# An antibody Fv against a loop and helix of a bacterial WYL domain protein

The surface this antibody covers is a loop that runs into a short helix, together with a patch of neighbouring strands. It belongs to a bacterial WYL domain containing protein. The structures and binding effects described here may be plausible, but all are computed and none is measured.

Target sequence: MIPKTREEAIQRLSANLCEVVFRKKTTGDVRQMECTLDPQHMPIGTFQSLGNLDRYELQSDIVPVWDTGKSAWRSFDIKTVLNFDVISE

Starting Fv: VH: EVQLVESGPSLVKPSQTLSLTCSVTGDSVTRGLWNWIRKFPGNKLEFMGYIRDDGRTFYKPSLKSRISITRDTSKNQYFLQLNSVTAEDTATYYCARYNLTLEQPVSYIAYWGQGTSVTVSS VL: DIQMTQTTSSLSASLGDGITISCRASQDIKNYLNWYQQKPDGTVKLLIYYTSNLGSGVPSRFSGSGSGTDYSLTISNLEQEDIATYFCQQTYTNTGTFGGGTKLEIK

Backbone model:
């Protein structure tokens, strides 16, 4: 079930490891990403660095996430999501 | 400079609760990620759990049912409680603090206490 | 959880030699690998973080390398102060698993 709002997406990501499929606005490419906002699914201490990404919270549609496959902070626009699955709690 | 000092009993009876204190100087216990780690006889190290700057905790799953980590910000201390101990809990206990880099990011234990030896025996 | 294996539990070497200590992870840990030194008196300090970055104040004769599941600590020009036990740690997961340690003796 695709979250309808940024807040719903953040709530689900904060409790789970997810797979998100979305379209990049800049290139139009479809990207598949394993990602999370749950500290349990991150390298030790990584969640504490989220504060360095606070500027993403200025955008009502932008969701910041930890990309577990790339080991990097990423973001996606909730309105471009094509699929959104929970992989692991 | 940050310094960590463990204190508590050196002997605890089986089935009792082990209680340890880490006293922190040189920084606030409200900043960073504060850990308990133990070293068993035979030199194996085990991560036990941590308390975050926001007060939330994470515990190693195998210990979750009997571990508690808390803090007292007014005394700049954090604590370990380990319930229902057995001889298997005999170890040297360390408090420790992770640093986090701003790039990437990555973490490592920058500050270790000296360790305190705890024996669980009748 | 991720298991970290240091197959060599002890090493003996001479002053001025170079040695390499190996650490293997049970799965890819994406270079989230640290090395620590525990002196005989029990004190512990950081040597290497994130595979290859020297910790503050660590002599350049220490170096780290590796990727995926296989990582190494190299110590060149061994000195008497290098008598210690060396531990690897993965930080790719929240459990921060340690290797079993490698004790270095200088003969």
């Amino acid at each position: 079930m695709i979250p309808k709002t940024r807040e719903e997406a953040i709530q689900r990501l904060s409790a789970n490891l997810c797979e998100v499929v979305f379209r990049k606005k800049t290139t139009g490419d479809v990207r598949q990403m394993e990602c999370t906002l749950d500290p349990q699914h991150m390298p030790i201490g990584t969640f504490q660095s989220l504060g360095n990404l606070d500027r993403y919270e200025l955008q009502s549609d932008i969701v910041p996430v930890w990309d577990t496959g790339k080991s990097a902070w990423r973001s996606f626009d909730i309105k471009t999501v094509l699929n959104f699955d929970v992989i692991s709690e | 400079e940050v310094q960590l000092v463990e204190s508590g009993p050196s002997l605890v009876k089986p089935s009792q609760t082990l209680s340890l204190t880490c006293s922190v100087t040189g920084d606030s216990v409200t900043r960073g990620l504060w850990n308990w780690i133990r070293k068993f006889p035979g030199n194996k190290l085990e991560f036990m759990g941590y308390i975050r700057d926001d007060g939330r905790t994470f515990y190693k799953p195998s210990l979750k049912s009997r571990i508690s980590i808390t803090r007292d910000t007014s005394k700049n201390q954090y604590f370990l409680q380990l319930n229902s101990v057995t001889a298997e809990d005999t170890a040297t206990y360390y408090c420790a603090r992770y640093n986090l880099t701003l790039e990437q990011p990555v973490s490592y234990i920058a500050y270790w206490g000296q360790g305190t030896s705890v024996t669980v025996s009748s | 959880d991720i298991q970290m294996t240091q197959t060599t539990s002890s090493l003996s070497a001479s002053l001025g030699d170079g040695i390499t200590i190996s650490c293997r992870a049970s799965q890819d840990i994406k270079n989230y690998l640290n090395w620590y030194q525990q002196k005989p008196d029990g004190t512990v300090k950081l040597l290497i973080y994130y595979t290859s970055n020297l910790g503050s104040g660590v002599p350049s004769r220490f170096s780290g390398s590796g990727s995926g599941t296989d990582y190494s600590l190299t110590i060149s020009n061994l000195e008497q102060e290098d008598i210690a036990t060396y531990f690897c740690q993965q930080t790719y997961t929240n459990t921060g698993t340690f290797g079993g340690g490698t004790k270095l003796e200088i003969k």

Residues are numbered sequentially along each chain, not by an antibody scheme. On the target, the loop contributes Pro39 to Gly45, the helix Thr46 to Ser49, and the strands Trp66, Ser71 and Trp73. Each mutant is made from the working design, meaning the best so far, and compared with it.

## The rim and the target loop

Heavy-chain Leu102Lys puts a charge in CDR-H3, where the leucine only grazes target Asn52. The prediction is that it is likely a wash, so leucine stays. The lysine finds no lasting partner, while heavy-chain Phe58 picks up target Pro39 and heavy-chain Pro105 loses target Trp66. Position 102 probably lies too far out for either side chain to matter much.

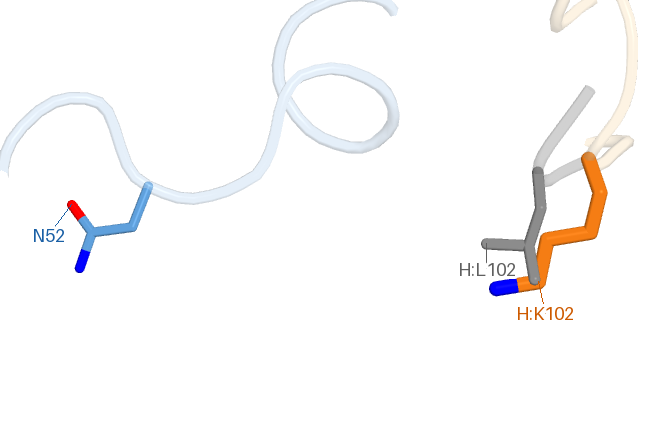
Heavy-chain Leu102Lys beside target Asn52, with the old side chain in gray, the new one in orange and the target in blue. In every panel, a dashed line is a polar contact in that particular model; the discussion ignores those that don't recur across predictions.

Light-chain Tyr32Ser removes a CDR-L1 ring that rests against target Pro43 and Ser71. This mutant is predicted to bind more loosely, and tyrosine is kept. No reliable bound arrangement emerges for it. Serine retains a hydroxyl, but presumably cannot replace the flat aromatic face that suits a proline ring.

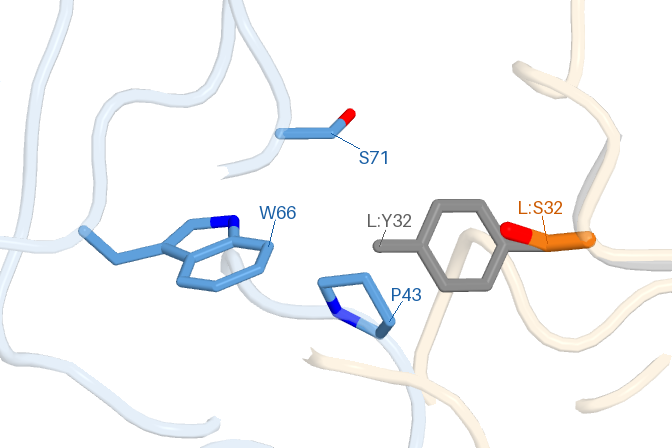
Light-chain Tyr32Ser, laid onto the earlier design's pose, with target Pro43, Trp66 and Ser71.

Light-chain Asn94Gln adds a methylene to a CDR-L3 amide that brushes target Pro39, Gln40, Met42 and Ile44. The mutant is expected to bind more avidly, and it becomes the working design. The glutamine hydrogen-bonds to the target backbone at Pro39, Met42 and Pro43, and lies against Pro39, Gln40 and Ile44. The extra reach seems to bring the amide onto the loop's exposed main chain, outweighing a lost hydrogen bond between heavy-chain Asp53 and target Gln48.

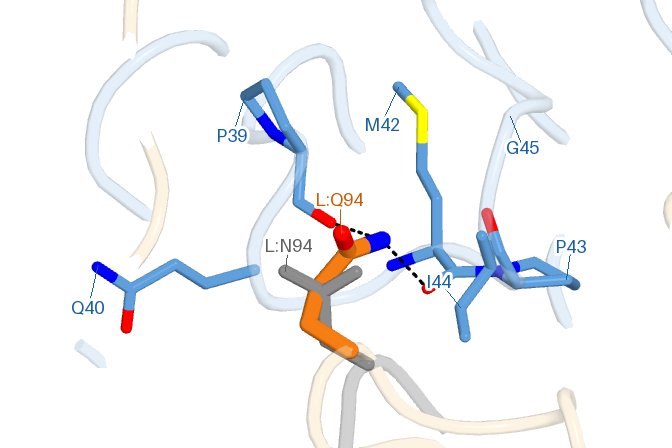
Light-chain Asn94Gln with target Pro39, Gln40, Met42, Pro43 and Ile44.

## The helix face

Heavy-chain Pro105Phe replaces a CDR-H3 proline seated on target Ser49 and Trp66. With phenylalanine introduced, predicted affinity falls steeply, so proline remains. The complex is too uncertain to read contacts from. The larger ring may not fit, and CDR-H3 may also depend on proline's backbone constraint for its shape.

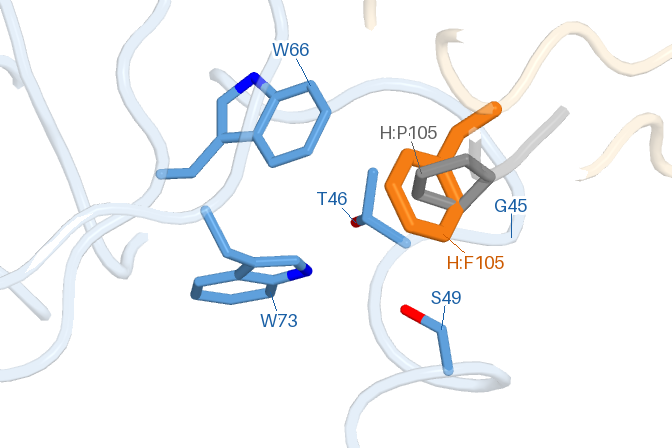
Heavy-chain Pro105Phe with target Thr46, Ser49, Trp66 and Trp73.

Heavy-chain Leu100Val shortens a CDR-H3 side chain that touches target Gly45, Gln48 and Ser49. As modelled, this is likely an improvement, and valine joins light-chain Gln94 in the working design. Valine keeps only the Gly45 contact, so the contacts do not explain the gain. Its beta branch may help steady CDR-H3.

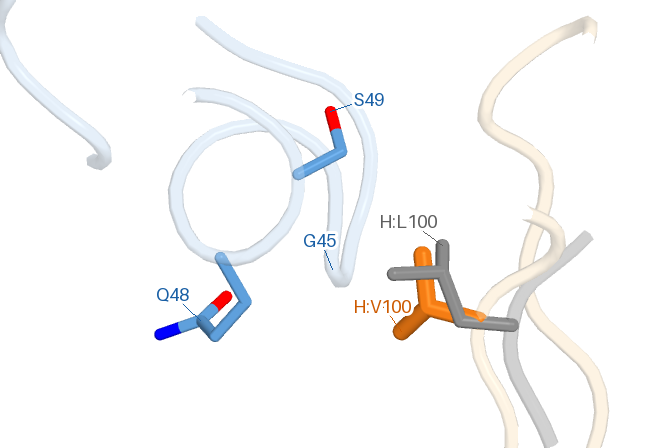
Heavy-chain Leu100Val with target Gly45, Gln48 and Ser49.

Heavy-chain Leu33Phe brings an aromatic ring into CDR-H1, where leucine leans on target Gln48. By prediction it should bind far less avidly than the working design, and it is dropped. Yet the ring touches both target Gly45 and Gln48, and heavy-chain Asp53 regains its hydrogen bond to Gln48. Nothing in these contacts accounts for the loss, though the ring may crowd the neighbouring antibody loops.

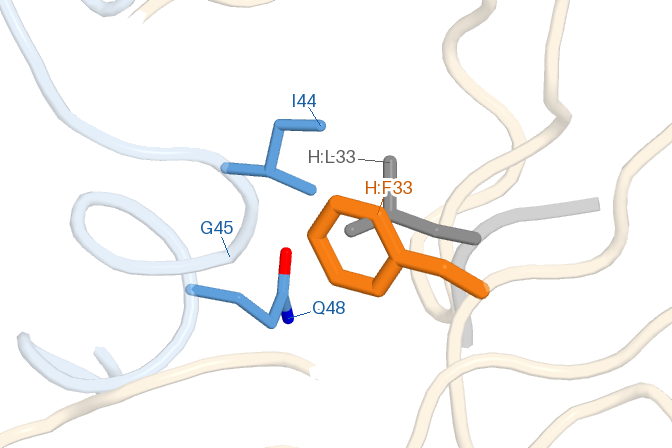
Heavy-chain Leu33Phe with target Ile44, Gly45 and Gln48.

## Where the loop meets the helix

Heavy-chain Ser107Arg changes a CDR-H3 serine that sits against target Ile44 and hydrogen-bonds to its backbone. The computed result is likely a large setback, and serine stays. The mutant has no dependable placement on the target. Arginine is probably much too long to make a hydrogen bond at such close quarters.

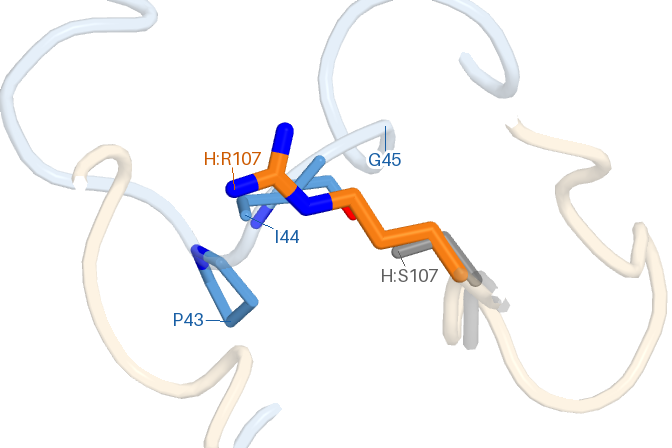
Heavy-chain Ser107Arg, laid onto the earlier design's pose, with target Pro43, Ile44 and Gly45.

Heavy-chain Arg52Lys keeps the positive charge of a CDR-H2 residue lying on target Phe47. This one is predicted to bind far more loosely and is set aside. Its binding geometry is unresolved. Charge alone evidently does not suffice, and lysine's compact ammonium group may be a poorer neighbour for this ring than the flat guanidinium.

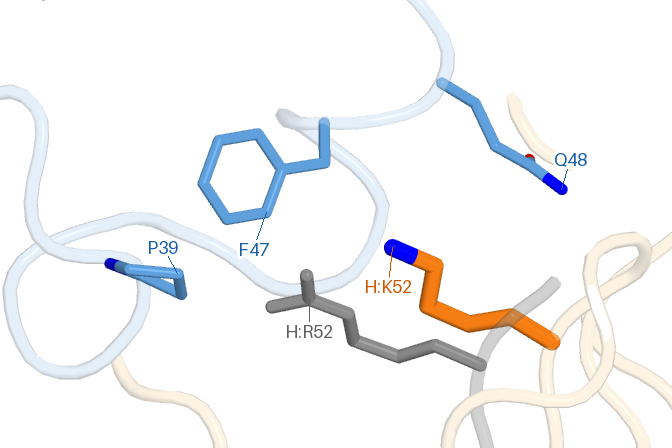
Heavy-chain Arg52Lys with target Pro39, Phe47 and Gln48.

Heavy-chain Val100Ile adds a carbon to the valine resting on target Gly45. With isoleucine in place, computed affinity holds steady, and the working design keeps valine. Isoleucine reaches target Gln48 as well as Gly45, to no apparent benefit. Both residues are beta-branched, unlike leucine, which supports the idea that shape near the backbone matters more here than reach.

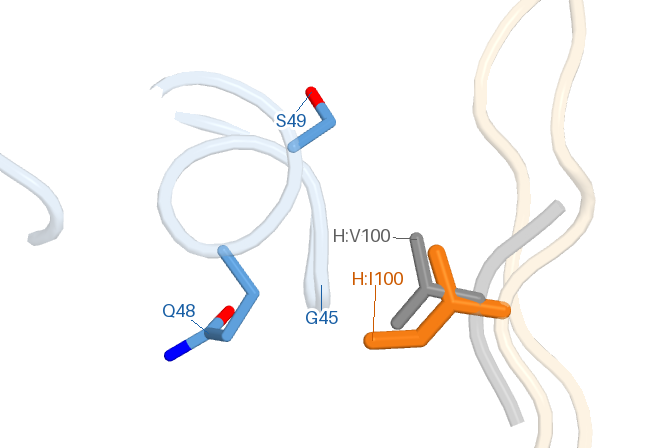
Heavy-chain Val100Ile with target Gly45, Gln48 and Ser49.

Heavy-chain Leu33Tyr puts a phenol in place of the leucine that meets target Gln48. It is likely a major setback for predicted binding, so leucine is retained. The tyrosine lies on target Ile44 and Gly45 instead of Gln48. Since phenylalanine also fares badly while keeping Gln48, aromatic bulk is the more probable common cause.

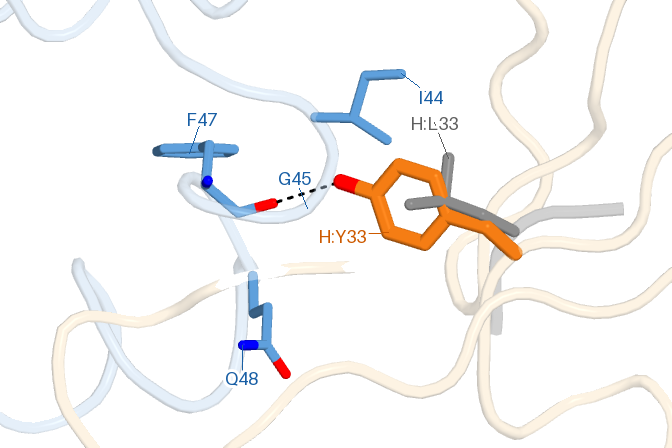
Heavy-chain Leu33Tyr with target Ile44, Gly45, Phe47 and Gln48.

Heavy-chain Ser107Leu trades the serine bonded to the backbone of target Ile44 for a hydrophobic residue. Modelled binding is much looser, and the mutation is discarded. No trustworthy complex results. Leucine might seem a natural partner for isoleucine, but it has no hydroxyl and, like arginine, probably needs more room than the site offers.

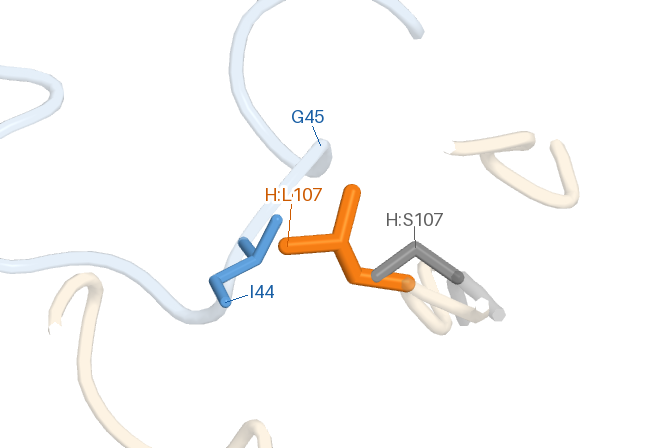
Heavy-chain Ser107Leu, laid onto the earlier design's pose, with target Ile44 and Gly45.

## CDR-L3 along the target loop

Light-chain Gln94Asn restores the original residue where glutamine bonds to the backbone of target Pro39, Met42 and Pro43. The revertant is expected to bind less avidly than the working design, so glutamine stays. Asparagine still touches target Pro39 and bonds to its backbone, and its own main chain bonds to that of Met42. It gives up the Pro43 bond and the packing against Gln40 and Ile44, again suggesting that length matters.

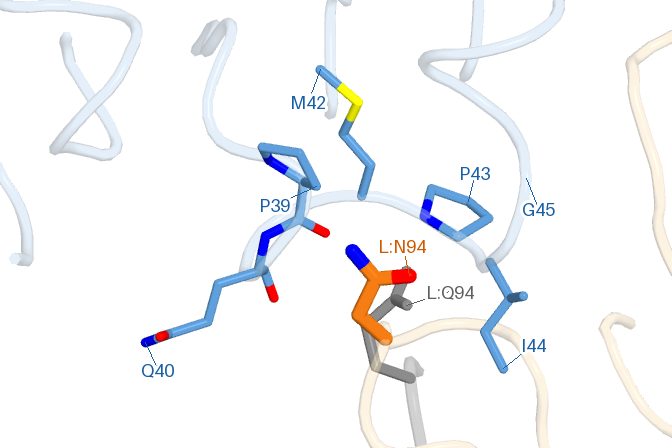
Light-chain Gln94Asn with target Pro39, Gln40, Met42, Pro43 and Ile44.

Light-chain Thr91Ile alters a residue that nestles against target Ile44 and shares a main-chain hydrogen bond with it. With isoleucine introduced, predicted affinity drops sharply, and threonine is kept. The mutant cannot be placed with confidence. Added bulk may push the two backbones apart, and the missing hydroxyl could also contribute.

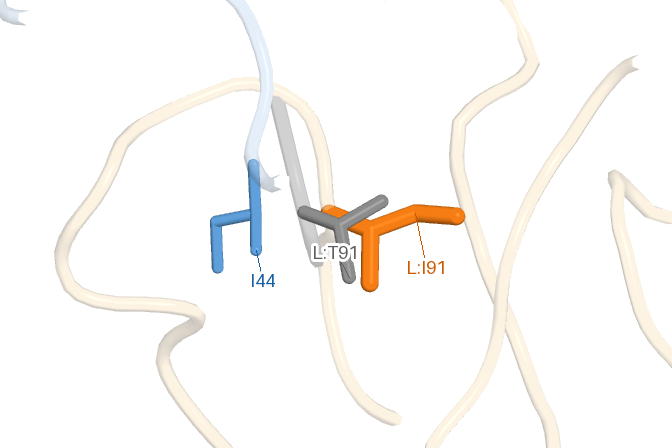
Light-chain Thr91Ile, laid onto the earlier design's pose, with target Ile44.

Light-chain Thr91Ser takes the methyl off that same threonine beside target Ile44. In the model it is likely a setback, and it is not carried forward. The main-chain hydrogen bond survives, but neither this residue nor light-chain Gln94 now packs against Ile44. Threonine appears to be the size that fills this space without overfilling it.

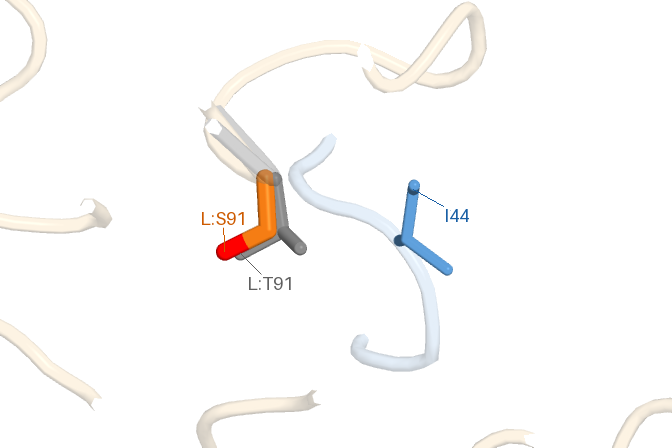
Light-chain Thr91Ser with target Ile44.

Light-chain Tyr92Ser removes a ring that makes only glancing contact with target Met42 and Pro43. The mutant is predicted to bind far more loosely, so tyrosine remains. Serine skims the same residues, and light-chain Tyr32 gains contact with target Ser71. However, light-chain Gln94 loses its packing on target Gln40 and Ile44, and heavy-chain Leu33 comes off target Gln48. These scattered losses suggest that the tyrosine supports the shape of CDR-L3 or the seating of the Fv.

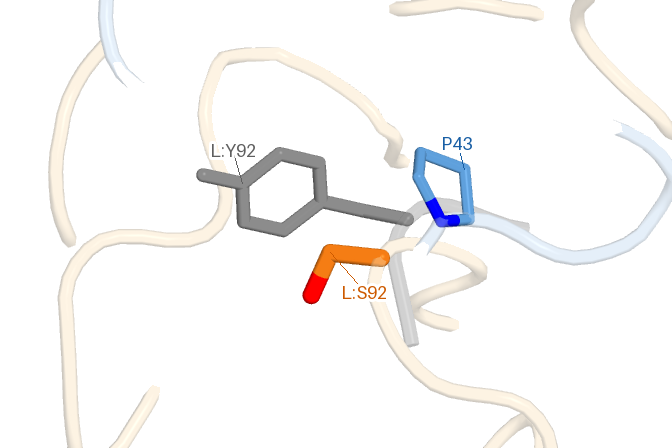
Light-chain Tyr92Ser with target Pro43.

## Around the side chains of target Phe47 and Ile44

Heavy-chain Arg52Ala cuts the arginine lying on target Phe47 back to a methyl. With alanine introduced, predicted affinity rises, and this becomes the working design. Alanine merely brushes target Gln48, while heavy-chain Arg56 takes up the contact with Phe47. Clearing position 52 may let that neighbour settle onto the ring. This would also fit the lysine result, since lysine loses the guanidinium without vacating the space.

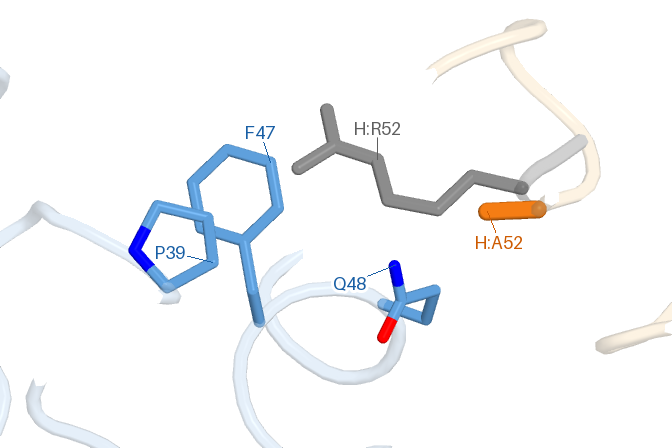
Heavy-chain Arg52Ala with target Pro39, Phe47 and Gln48.

Light-chain Gly96Met adds a long side chain to a CDR-L3 position that just reaches target Ile44. The prediction makes it likely a severe setback, and glycine stays. Methionine still only grazes Ile44, though heavy-chain Tyr50 gains contact there. Meanwhile light-chain Gln94 loses its bonds to the backbone of target Met42 and Pro43, and heavy-chain Pro105 leaves target Thr46. CDR-L3 may need glycine's small size or flexibility to keep its glutamine in position.

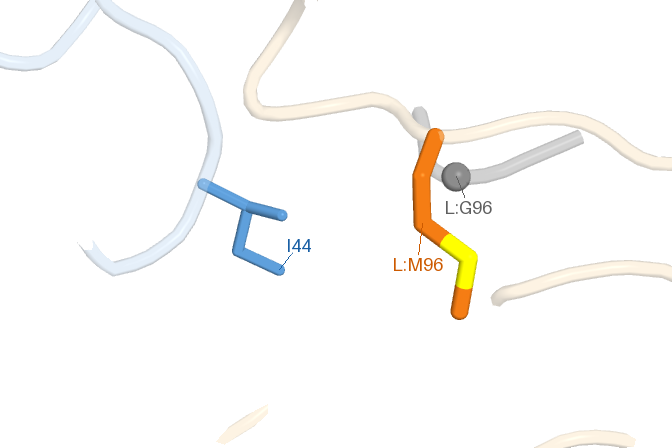
Light-chain Gly96Met with target Ile44.

## The whole interface

The best design carries light-chain Asn94Gln with heavy-chain Leu100Val and Arg52Ala. It is predicted to bind far better than the starting Fv, with moderate confidence in the modelled interface.

Final Fv: VH: EVQLVESGPSLVKPSQTLSLTCSVTGDSVTRGLWNWIRKFPGNKLEFMGYIADDGRTFYKPSLKSRISITRDTSKNQYFLQLNSVTAEDTATYYCARYNVTLEQPVSYIAYWGQGTSVTVSS VL: DIQMTQTTSSLSASLGDGITISCRASQDIKNYLNWYQQKPDGTVKLLIYYTSNLGSGVPSRFSGSGSGTDYSLTISNLEQEDIATYFCQQTYTQTGTFGGGTKLEIK

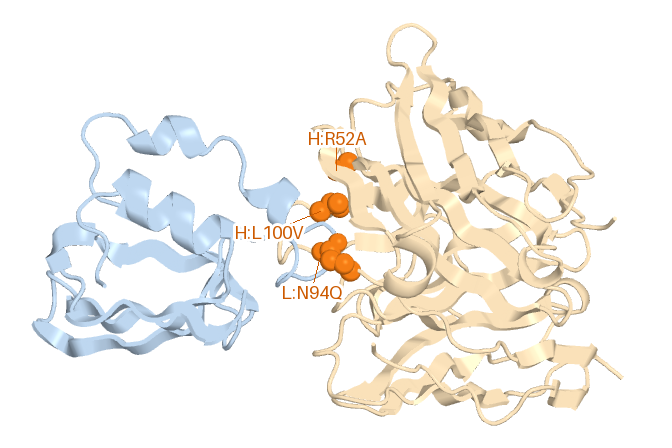
The final complex, with the target in pale blue, the binder in pale orange and the side chains that differ from the start as orange spheres.

The predictions favor a binder that hydrogen-bonds to the target loop's backbone while fitting closely around target Ile44. That calls for glutamine's long amide at light-chain 94, threonine at light-chain 91 and a small serine at heavy-chain 107. Heavy-chain Tyr98 also lies against Ile44, though no mutant tests it. Target Pro43 is best served by keeping the ring of light-chain Tyr32.

Along the helix, the predictions favor compact side chains on the heavy chain: valine or isoleucine at 100 over target Gly45, leucine at 33 against target Gln48, and proline at 105 against target Thr46, Ser49 and Trp66. Alanine is preferred at heavy-chain 52, leaving target Phe47 to heavy-chain Arg56.

They argue against aromatic rings at heavy-chain 33 and 105, lysine at heavy-chain 52, and added bulk at heavy-chain 107 or light-chain 91. Light-chain Tyr92 and Gly96 are also best kept, because although they hardly touch the target, they appear to position the residues that do.